# Fitting a nanobody to a DUF433 domain-containing protein

How do you grip a surface where charged and oily side chains sit side by side? That is the problem posed by this site on a DUF433 domain-containing protein from Chloroflexota. Its helices and loops mix aspartates and arginines with aliphatic and aromatic groups, and covering the hydrocarbon risks stripping water from the charges.

Here is the target: MLKQFKPSDLVVEVVNGEPYKYYPLGEHVVMAPGVCGGRPTFKYTRLEVEIVLVDLKAGYSIDDVIVDFQRSNLTKEAVQEAIDLAQEAFLTSSKSALPAAV

And here is the starting nanobody: QVQLVETGGGLVQPGGSLRLSCAASGFTFSDYGMGWARQVPGKGLEWVSYIGSKGFTRYQDSVKGRFTISRDNAKSTVYLQMNSLKPEDTAVYYCATDLFSNLVYSEDVSWGQGTQVTVSS

Folding the sequences together gives this model.
């Protein structure tokens, strides 16, 4: 299950003289209101996690995807975090899909 | 010095086709992802298509199946083939490097001057 954020979890940084506000899903993946509709993105970018996951689903390697997005500063650690978050969300959500045990 | 020059815009009827070109210089073209974004008057800038340095292509949902992005590394040029054009495709189209690296520090994205595409009867 992804975190349920509270308003107090919002992080505010100054980036290039402007406020950058986000809810951290991890070290590299954030949900920033006002950036891509708040959907998960890699920190400091407009690169949605979904775009990278779709690439991996298509069979591209992590290293190739990183090179393909070279100037986004995408790292192997960031991509691995995105994969781990998706796995965790699916596995946690699936536990509640079964009827309650007696 | 990075330079991007878009060409190929114009006036076309609905259902028509245009091919945009973006000639690039000042960097090792084959190492960079290239993309197209468009500015509709009175609306924000939206990405249209992106082709990475490895040749992986991505499209905004509204253009999938109608637009095709390609690159020719020998000519340092990226193309956008635009078919089945609709009035809502009317915009200034910009070529850019690294579309997705830009956040609040927009100086990291290199843009061309843009080319106007007008789809009208």
């Amino acid at each position: 299950m992804l975190k349920q954020f509270k308003p107090s979890d919002l992080v505010v940084e100054v980036v290039n003289g402007e406020p950058y506000k986000y809810y951290p899903l991890g070290e590299h993946v954030v949900m920033a209101p006002g950036v891509c509709g708040g959907r998960p993105t890699f920190k400091y970018t407009r690169l949605e996690v979904e775009i990278v996951l779709v690439d991996l689903k298509a069979g591209y390697s992590i290293d190739d995807v990183i090179v393909d997005f070279q100037r986004s500063n995408l790292t192997k650690e960031a991509v691995q975090e995105a994969i781990d978050l998706a796995q965790e969300a699916f596995l946690t959500s699936s536990k509640s899909a079964l009827p309650a045990a007696v | 010095q990075v330079q991007l020059v878009e060409t190929g815009g114009g006036l076309v009827q609905p259902g028509g086709s245009l091919r945009l070109s973006c000639a690039a210089s000042g960097f090792t073209f084959s190492d960079y992802g290239m993309g197209w974004a468009r500015q509709v008057p009175g609306k924000g800038l939206e990405w249209v298509s992106y082709i990475g340095s490895k040749g992986f292509t991505r499209y905004q949902d509204s253009v999938k199946g109608r637009f095709t992005i390609s690159r020719d590394n020998a000519k340092s040029t990226v193309y956008l083939q635009m078919n089945s054009l609709k009035p809502e495709d009317t915009a200034v189209y910009y070529c850019a490097t690294d579309l997705f690296s830009n956040l609040v520090y927009s100086e990291d994205v290199s843009w061309g001057q843009g080319t106007q595409v007008t789809v009208s009867s």

Every structure and binding effect described here is computed, not measured. Residues are numbered sequentially along each chain, without an antibody numbering scheme.

At the start, the binder's CDR2 lies against the target helix carrying D64, V67 and D68, while CDR3 reaches toward target R71 and the loop around Y44. Each mutant makes one change to the running best and is compared with it.

## F56->Y

We begin in CDR2, where binder F56 rests against target Y60, D64 and D68. Tyrosine adds a hydroxyl to the tip of the ring.

The change is predicted to weaken binding, so we keep phenylalanine. The mutant has no reliable pose, leaving us without contacts to explain the loss.

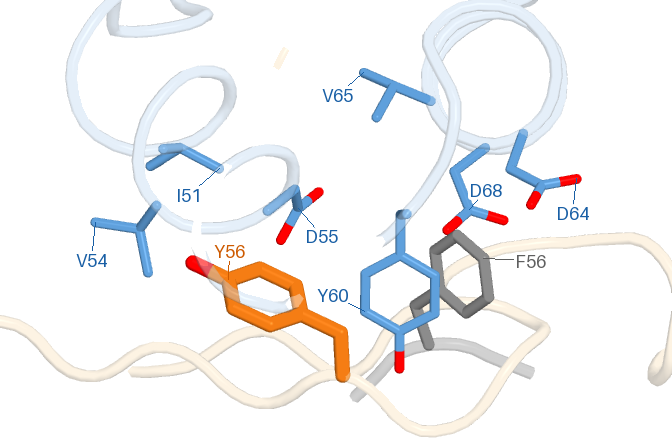
F56->Y beside target Y60, D64 and D68, with the old side chain in gray, the new one in orange and target residues in blue. These views use one predicted model apiece and draw its polar contacts as dashes; only those that persist from model to model count as bonds in the text.

## K54->L

Binder K54, also in CDR2, lies along target D64, V67 and D68. It forms a salt bridge with D64, and its backbone hydrogen-bonds to D68. Leucine removes the charge.

This mutant outperforms the start by a wide margin in silico and becomes the running best. L54 loses the salt bridge but keeps the other contacts, while the backbones of binder S53 and G55 gain hydrogen bonds to target D68. Lysine's hydrocarbon stem may have been its useful part, with leucine offering similar packing while seating the loop better.

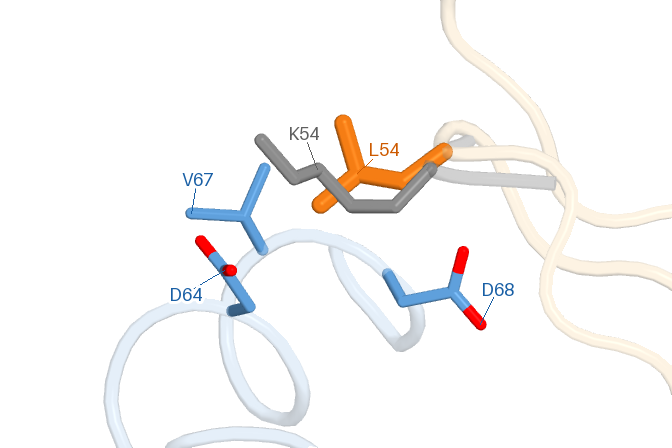
K54->L with target D64, V67 and D68.

## G52->L

Binder G52 in CDR2 only grazes target D68. Leucine puts a branched side chain where there was none.

Binding is predicted to diminish sharply, and glycine stays. No dependable pose emerges. Perhaps there is no room for leucine, or the loop needs glycine's backbone freedom.

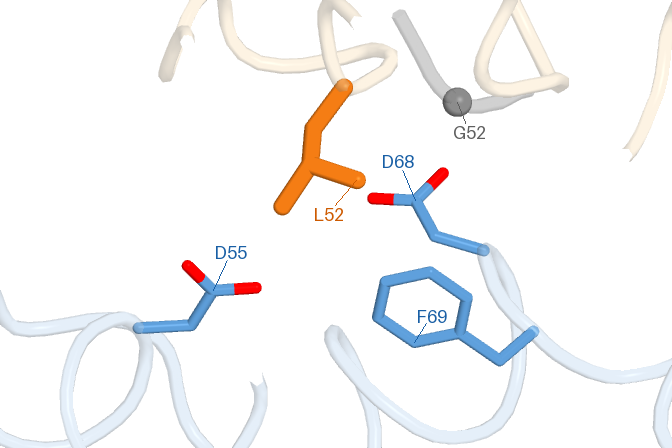
G52->L near target D55, D68 and F69.

## F56->Y alongside L54

We return to tyrosine at binder position 56, now with L54 in place. Here F56 contacts target Y60, D64 and D68, and its backbone hydrogen-bonds to D68.

The change is computed to be strongly unfavorable and is dropped. Again the binder cannot be placed with confidence. One possibility is that the hydroxyl crowds the target or is buried without a suitable partner.

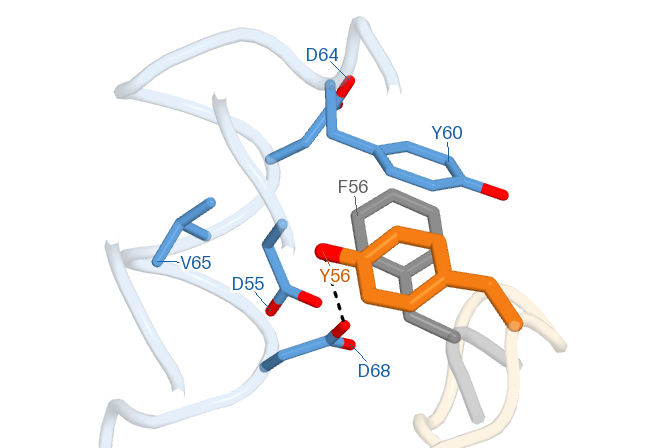
F56->Y among target D55, Y60, D64, V65 and D68.

## Y50->F

Now we take a hydroxyl away. Binder Y50, at the start of CDR2, leans on target F69, and phenylalanine preserves its ring.

Predicted binding is essentially unchanged, so the running best keeps tyrosine. F50 still meets target F69, although binder F100 loses its packing against target R46. The hydroxyl appears to contribute little.

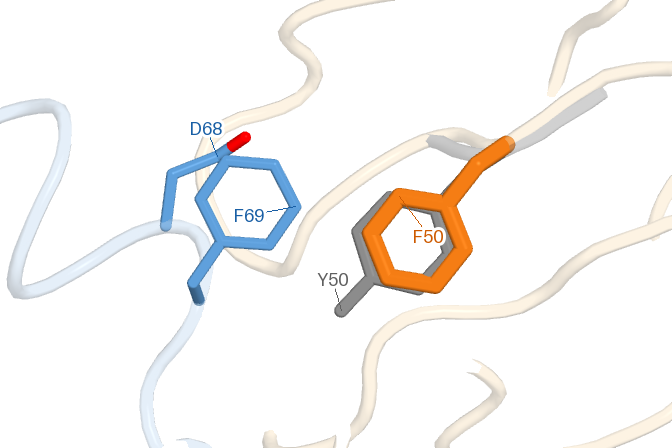
Y50->F next to target D68 and F69.

## F56->S

Serine replaces the ring of binder F56, which lies against target Y60, D64 and D68, with a small polar group.

The mutant underperforms badly in silico, and F56 remains. There is no trustworthy pose to inspect, but serine is probably too short to cover the surface that the ring covers.

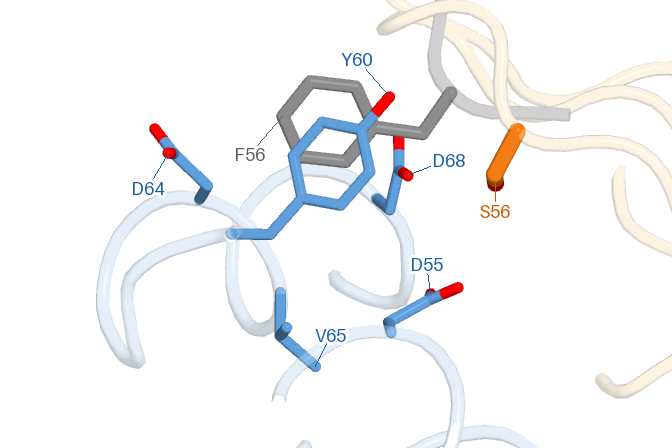
F56->S with target D55, Y60, D64, V65 and D68.

## F56->W

What about a larger ring? Tryptophan at binder position 56 offers more aromatic surface to phenylalanine's partners, target Y60, D64 and D68.

This is predicted to weaken binding greatly, so the running best stands. The modelled complex has no convincing arrangement. A plausible reading is that the indole is too bulky for the space a phenyl ring fills.

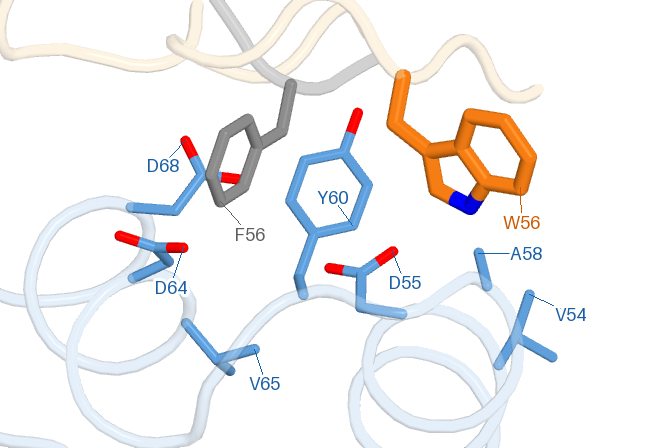
F56->W amid target residues including D55, A58, Y60, D64 and D68.

## L54->Y

Binder L54 covers target D64, V67 and D68 and hydrogen-bonds to D68 through its backbone. Tyrosine substitutes a long, flat side chain with a polar tip.

The computed effect is highly unfavorable, and we keep leucine. The mutant's placement is uncertain. Since both lysine and leucine fit here, a rigid ring may be less able to follow the helix surface than an aliphatic chain.

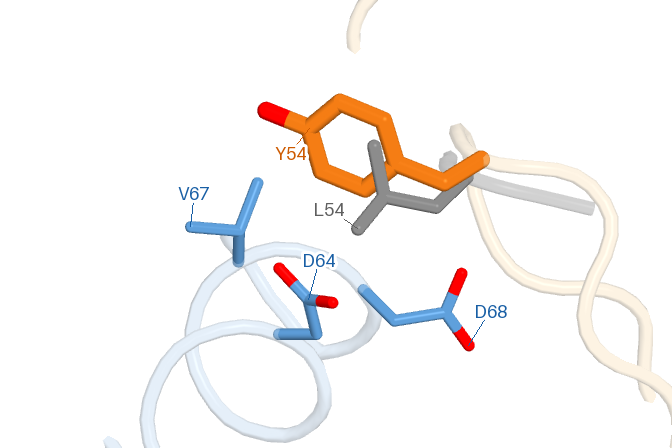
L54->Y laid onto the earlier design's pose, with target D64, V67 and D68.

## Y50->V

Back at binder Y50, whose ring touches target F69, valine offers a side chain that is hydrophobic but much shorter.

A large drop in binding is predicted, so tyrosine stays. V50 makes no lasting contact with the target. Binder W47 loses its packing on target I51, as does binder F100 on target R46, although binder N102 gains packing and a hydrogen bond with target S72. Given that phenylalanine is tolerated, the reach of an aromatic ring seems to be what matters.

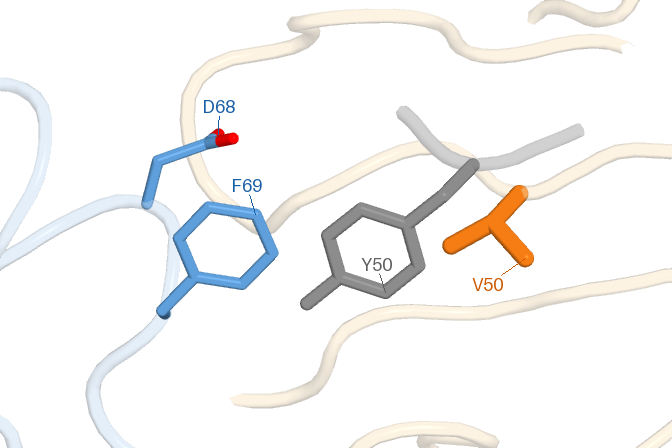
Y50->V beside target D68 and F69.

## D98->S

We move to CDR3, where binder D98 sits against target R71. Serine is shorter and uncharged.

This mutant underperforms the running best in silico and is set aside. S98 hardly reaches R71. Elsewhere, binder F100 and N102 gain contacts with target S72, and the backbone of binder L103 hydrogen-bonds to target N16. These apparently cannot make up for removing a negative charge beside the arginine.

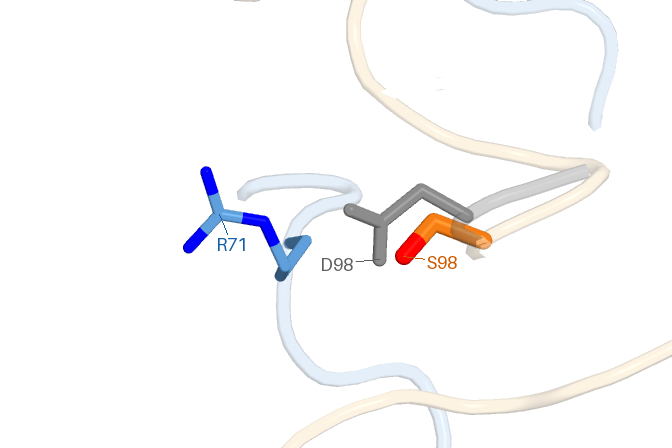
D98->S with target R71.

## S53->H

Binder S53 in CDR2 hydrogen-bonds to the backbone of target V67, while its own backbone bonds to target D68. Histidine brings a larger, polar ring.

The change is computed to be about neutral and is not carried forward. H53 keeps the backbone bonds to D68 and rests against target D68 and Q70, but the bond to V67 is gone. The new packing may roughly repay that loss.

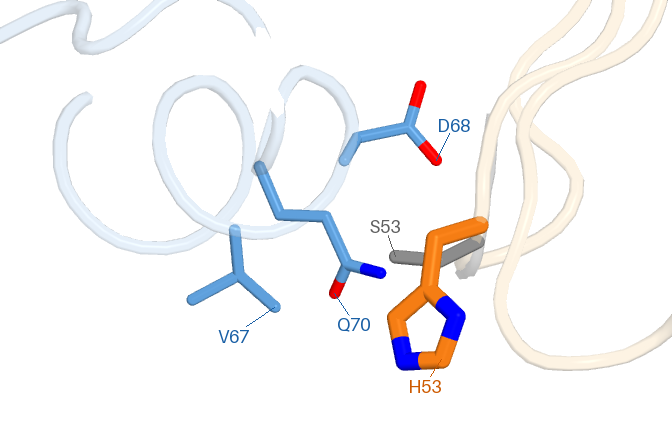
S53->H near target V67, D68 and Q70.

## D98->E

Glutamate keeps the charge of binder D98, the neighbor of target R71, and extends it by one methylene.

That is predicted to diminish binding severely, so aspartate is retained. No reliable pose shows us why. Taken with serine, the result suggests that this position needs both the carboxylate and its exact placement.

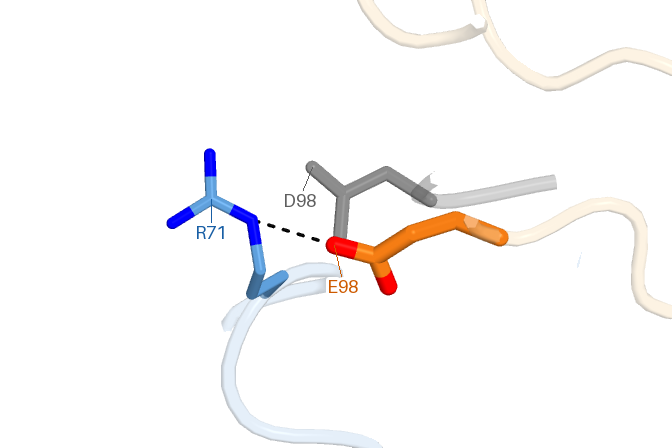
D98->E beside target R71.

## S53->I

Binder S53 still hydrogen-bonds to target V67 and D68. Isoleucine replaces its small polar side chain with branched hydrocarbon.

The change is predicted to boost binding, and I53 joins L54 in the running best. I53 packs against target V67 and Q70 and keeps a backbone hydrogen bond to D68, though the bonds to the target's backbone are lost. Over in CDR3, binder F100 gains a backbone hydrogen bond to target S72, while binder N102 touches S72 and pairs backbone to backbone with target R71. Covering nonpolar V67, which histidine does not do, may be the advantage, and the CDR3 contacts may contribute.

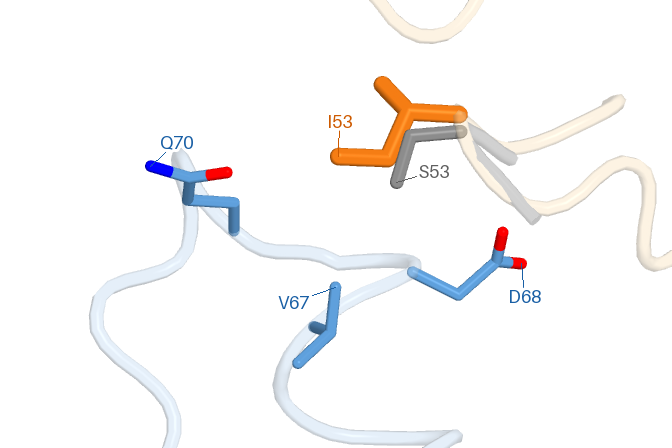
S53->I with target V67, D68 and Q70.

## G52->L alongside I53

With isoleucine now next door, binder G52 still only brushes target D68. Leucine goes in again.

The mutant underperforms heavily in silico, and glycine is kept. Once more, no credible pose appears. The same outcome beside either serine or isoleucine points to a constraint of space or backbone shape at position 52 itself.

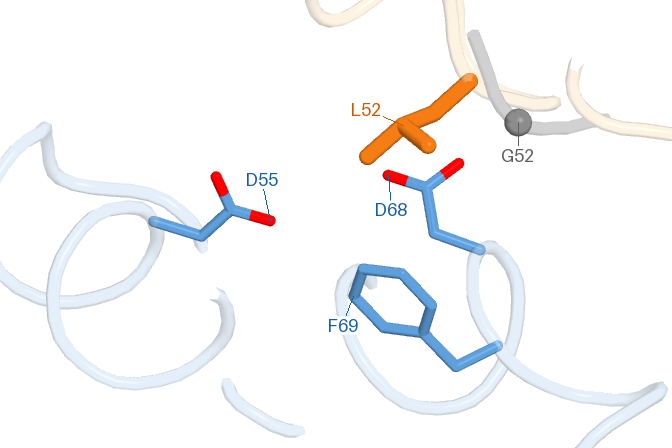
G52->L beside target D55, D68 and F69.

## R58->Q

Binder R58 in CDR2 forms salt bridges with target D55 and D68 and lies against target F69. Glutamine can still hydrogen-bond, but it is shorter and neutral.

Predicted binding weakens markedly, so arginine stays. Q58 hydrogen-bonds to target D55 and to the backbone of target I51, which it also packs against, but it no longer engages D68 or F69. Binder F56 picks up target D55, while binder I53 loses target V67. Neutral hydrogen bonds seem a poor substitute for a positive charge between the aspartates.

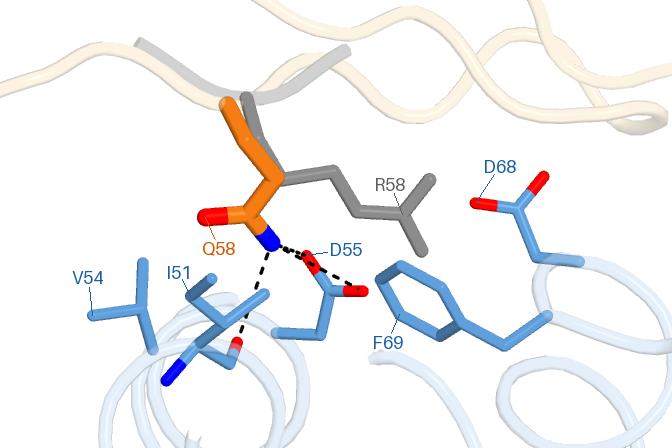
R58->Q among target I51, V54, D55, D68 and F69.

## F56->H

Binder F56 continues to rest on target Y60, D64 and D68. Histidine offers a smaller ring that can form hydrogen bonds.

This is computed to be very unfavorable, and the running best is unchanged. H56 touches Y60 and D64 and hydrogen-bonds to D68. Binder R58 gains packing on target D68, while binder N102 loses its backbone bond to target R71. The new hydrogen bond probably cannot repay the cost of burying a smaller, more polar ring.

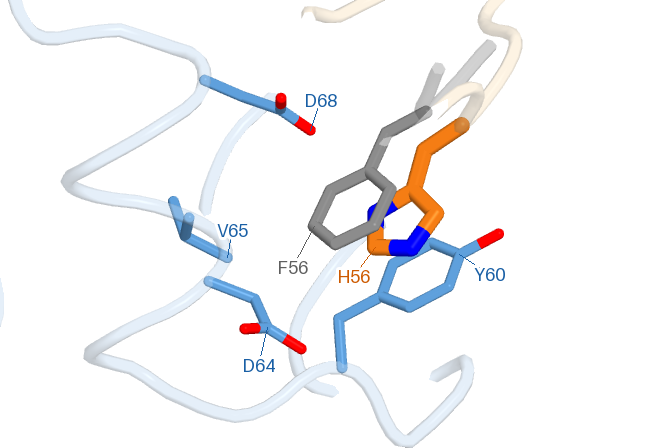
F56->H with target Y60, D64, V65 and D68.

## K54->L and S53->I together

The overall best design carries K54->L and S53->I. It is predicted to bind far more strongly than the start, with moderate confidence in the modelled interface.

Here is its sequence: QVQLVETGGGLVQPGGSLRLSCAASGFTFSDYGMGWARQVPGKGLEWVSYIGILGFTRYQDSVKGRFTISRDNAKSTVYLQMNSLKPEDTAVYYCATDLFSNLVYSEDVSWGQGTQVTVSS

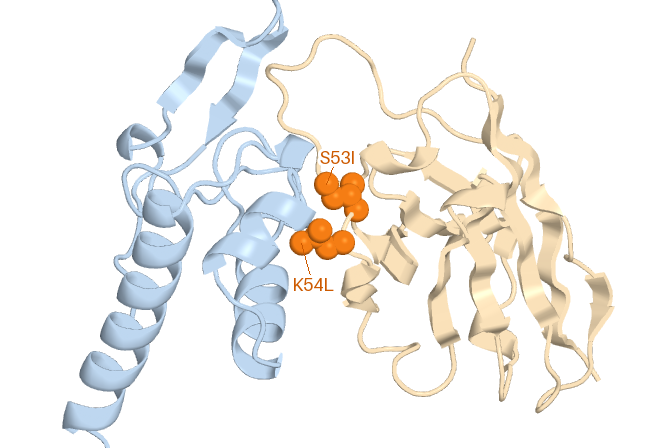
The whole final complex, with the target in pale blue, the binder in pale orange and the side chains from K54->L and S53->I as orange spheres.

So what does this target want? The predictions favor a CDR2 that lays hydrocarbon along the target helix while offering backbone hydrogen bonds to target D68. On the binder, that means aliphatic I53 and L54, glycine at 52, and phenylalanine at 56, where every alternative tried underperforms. Binder position 50 needs a ring against target F69, and either tyrosine or phenylalanine serves.

Charge is favored at particular spots: binder R58 between target D55 and D68, and binder D98 beside target R71. In the final model, binder F100 also covers target L47, I51 and F69, and binder L103 meets target Y20 and Y44, though no mutant tests those positions.

The predictions argue against bulk at binder position 52, tyrosine at 54, a short side chain at 50, a different size or polarity at 56, neutralizing 58 or 98, and lengthening 98. On this mixed surface, they favor side chains that fit closely, and a nearby aspartate is not reason enough to add a polar group.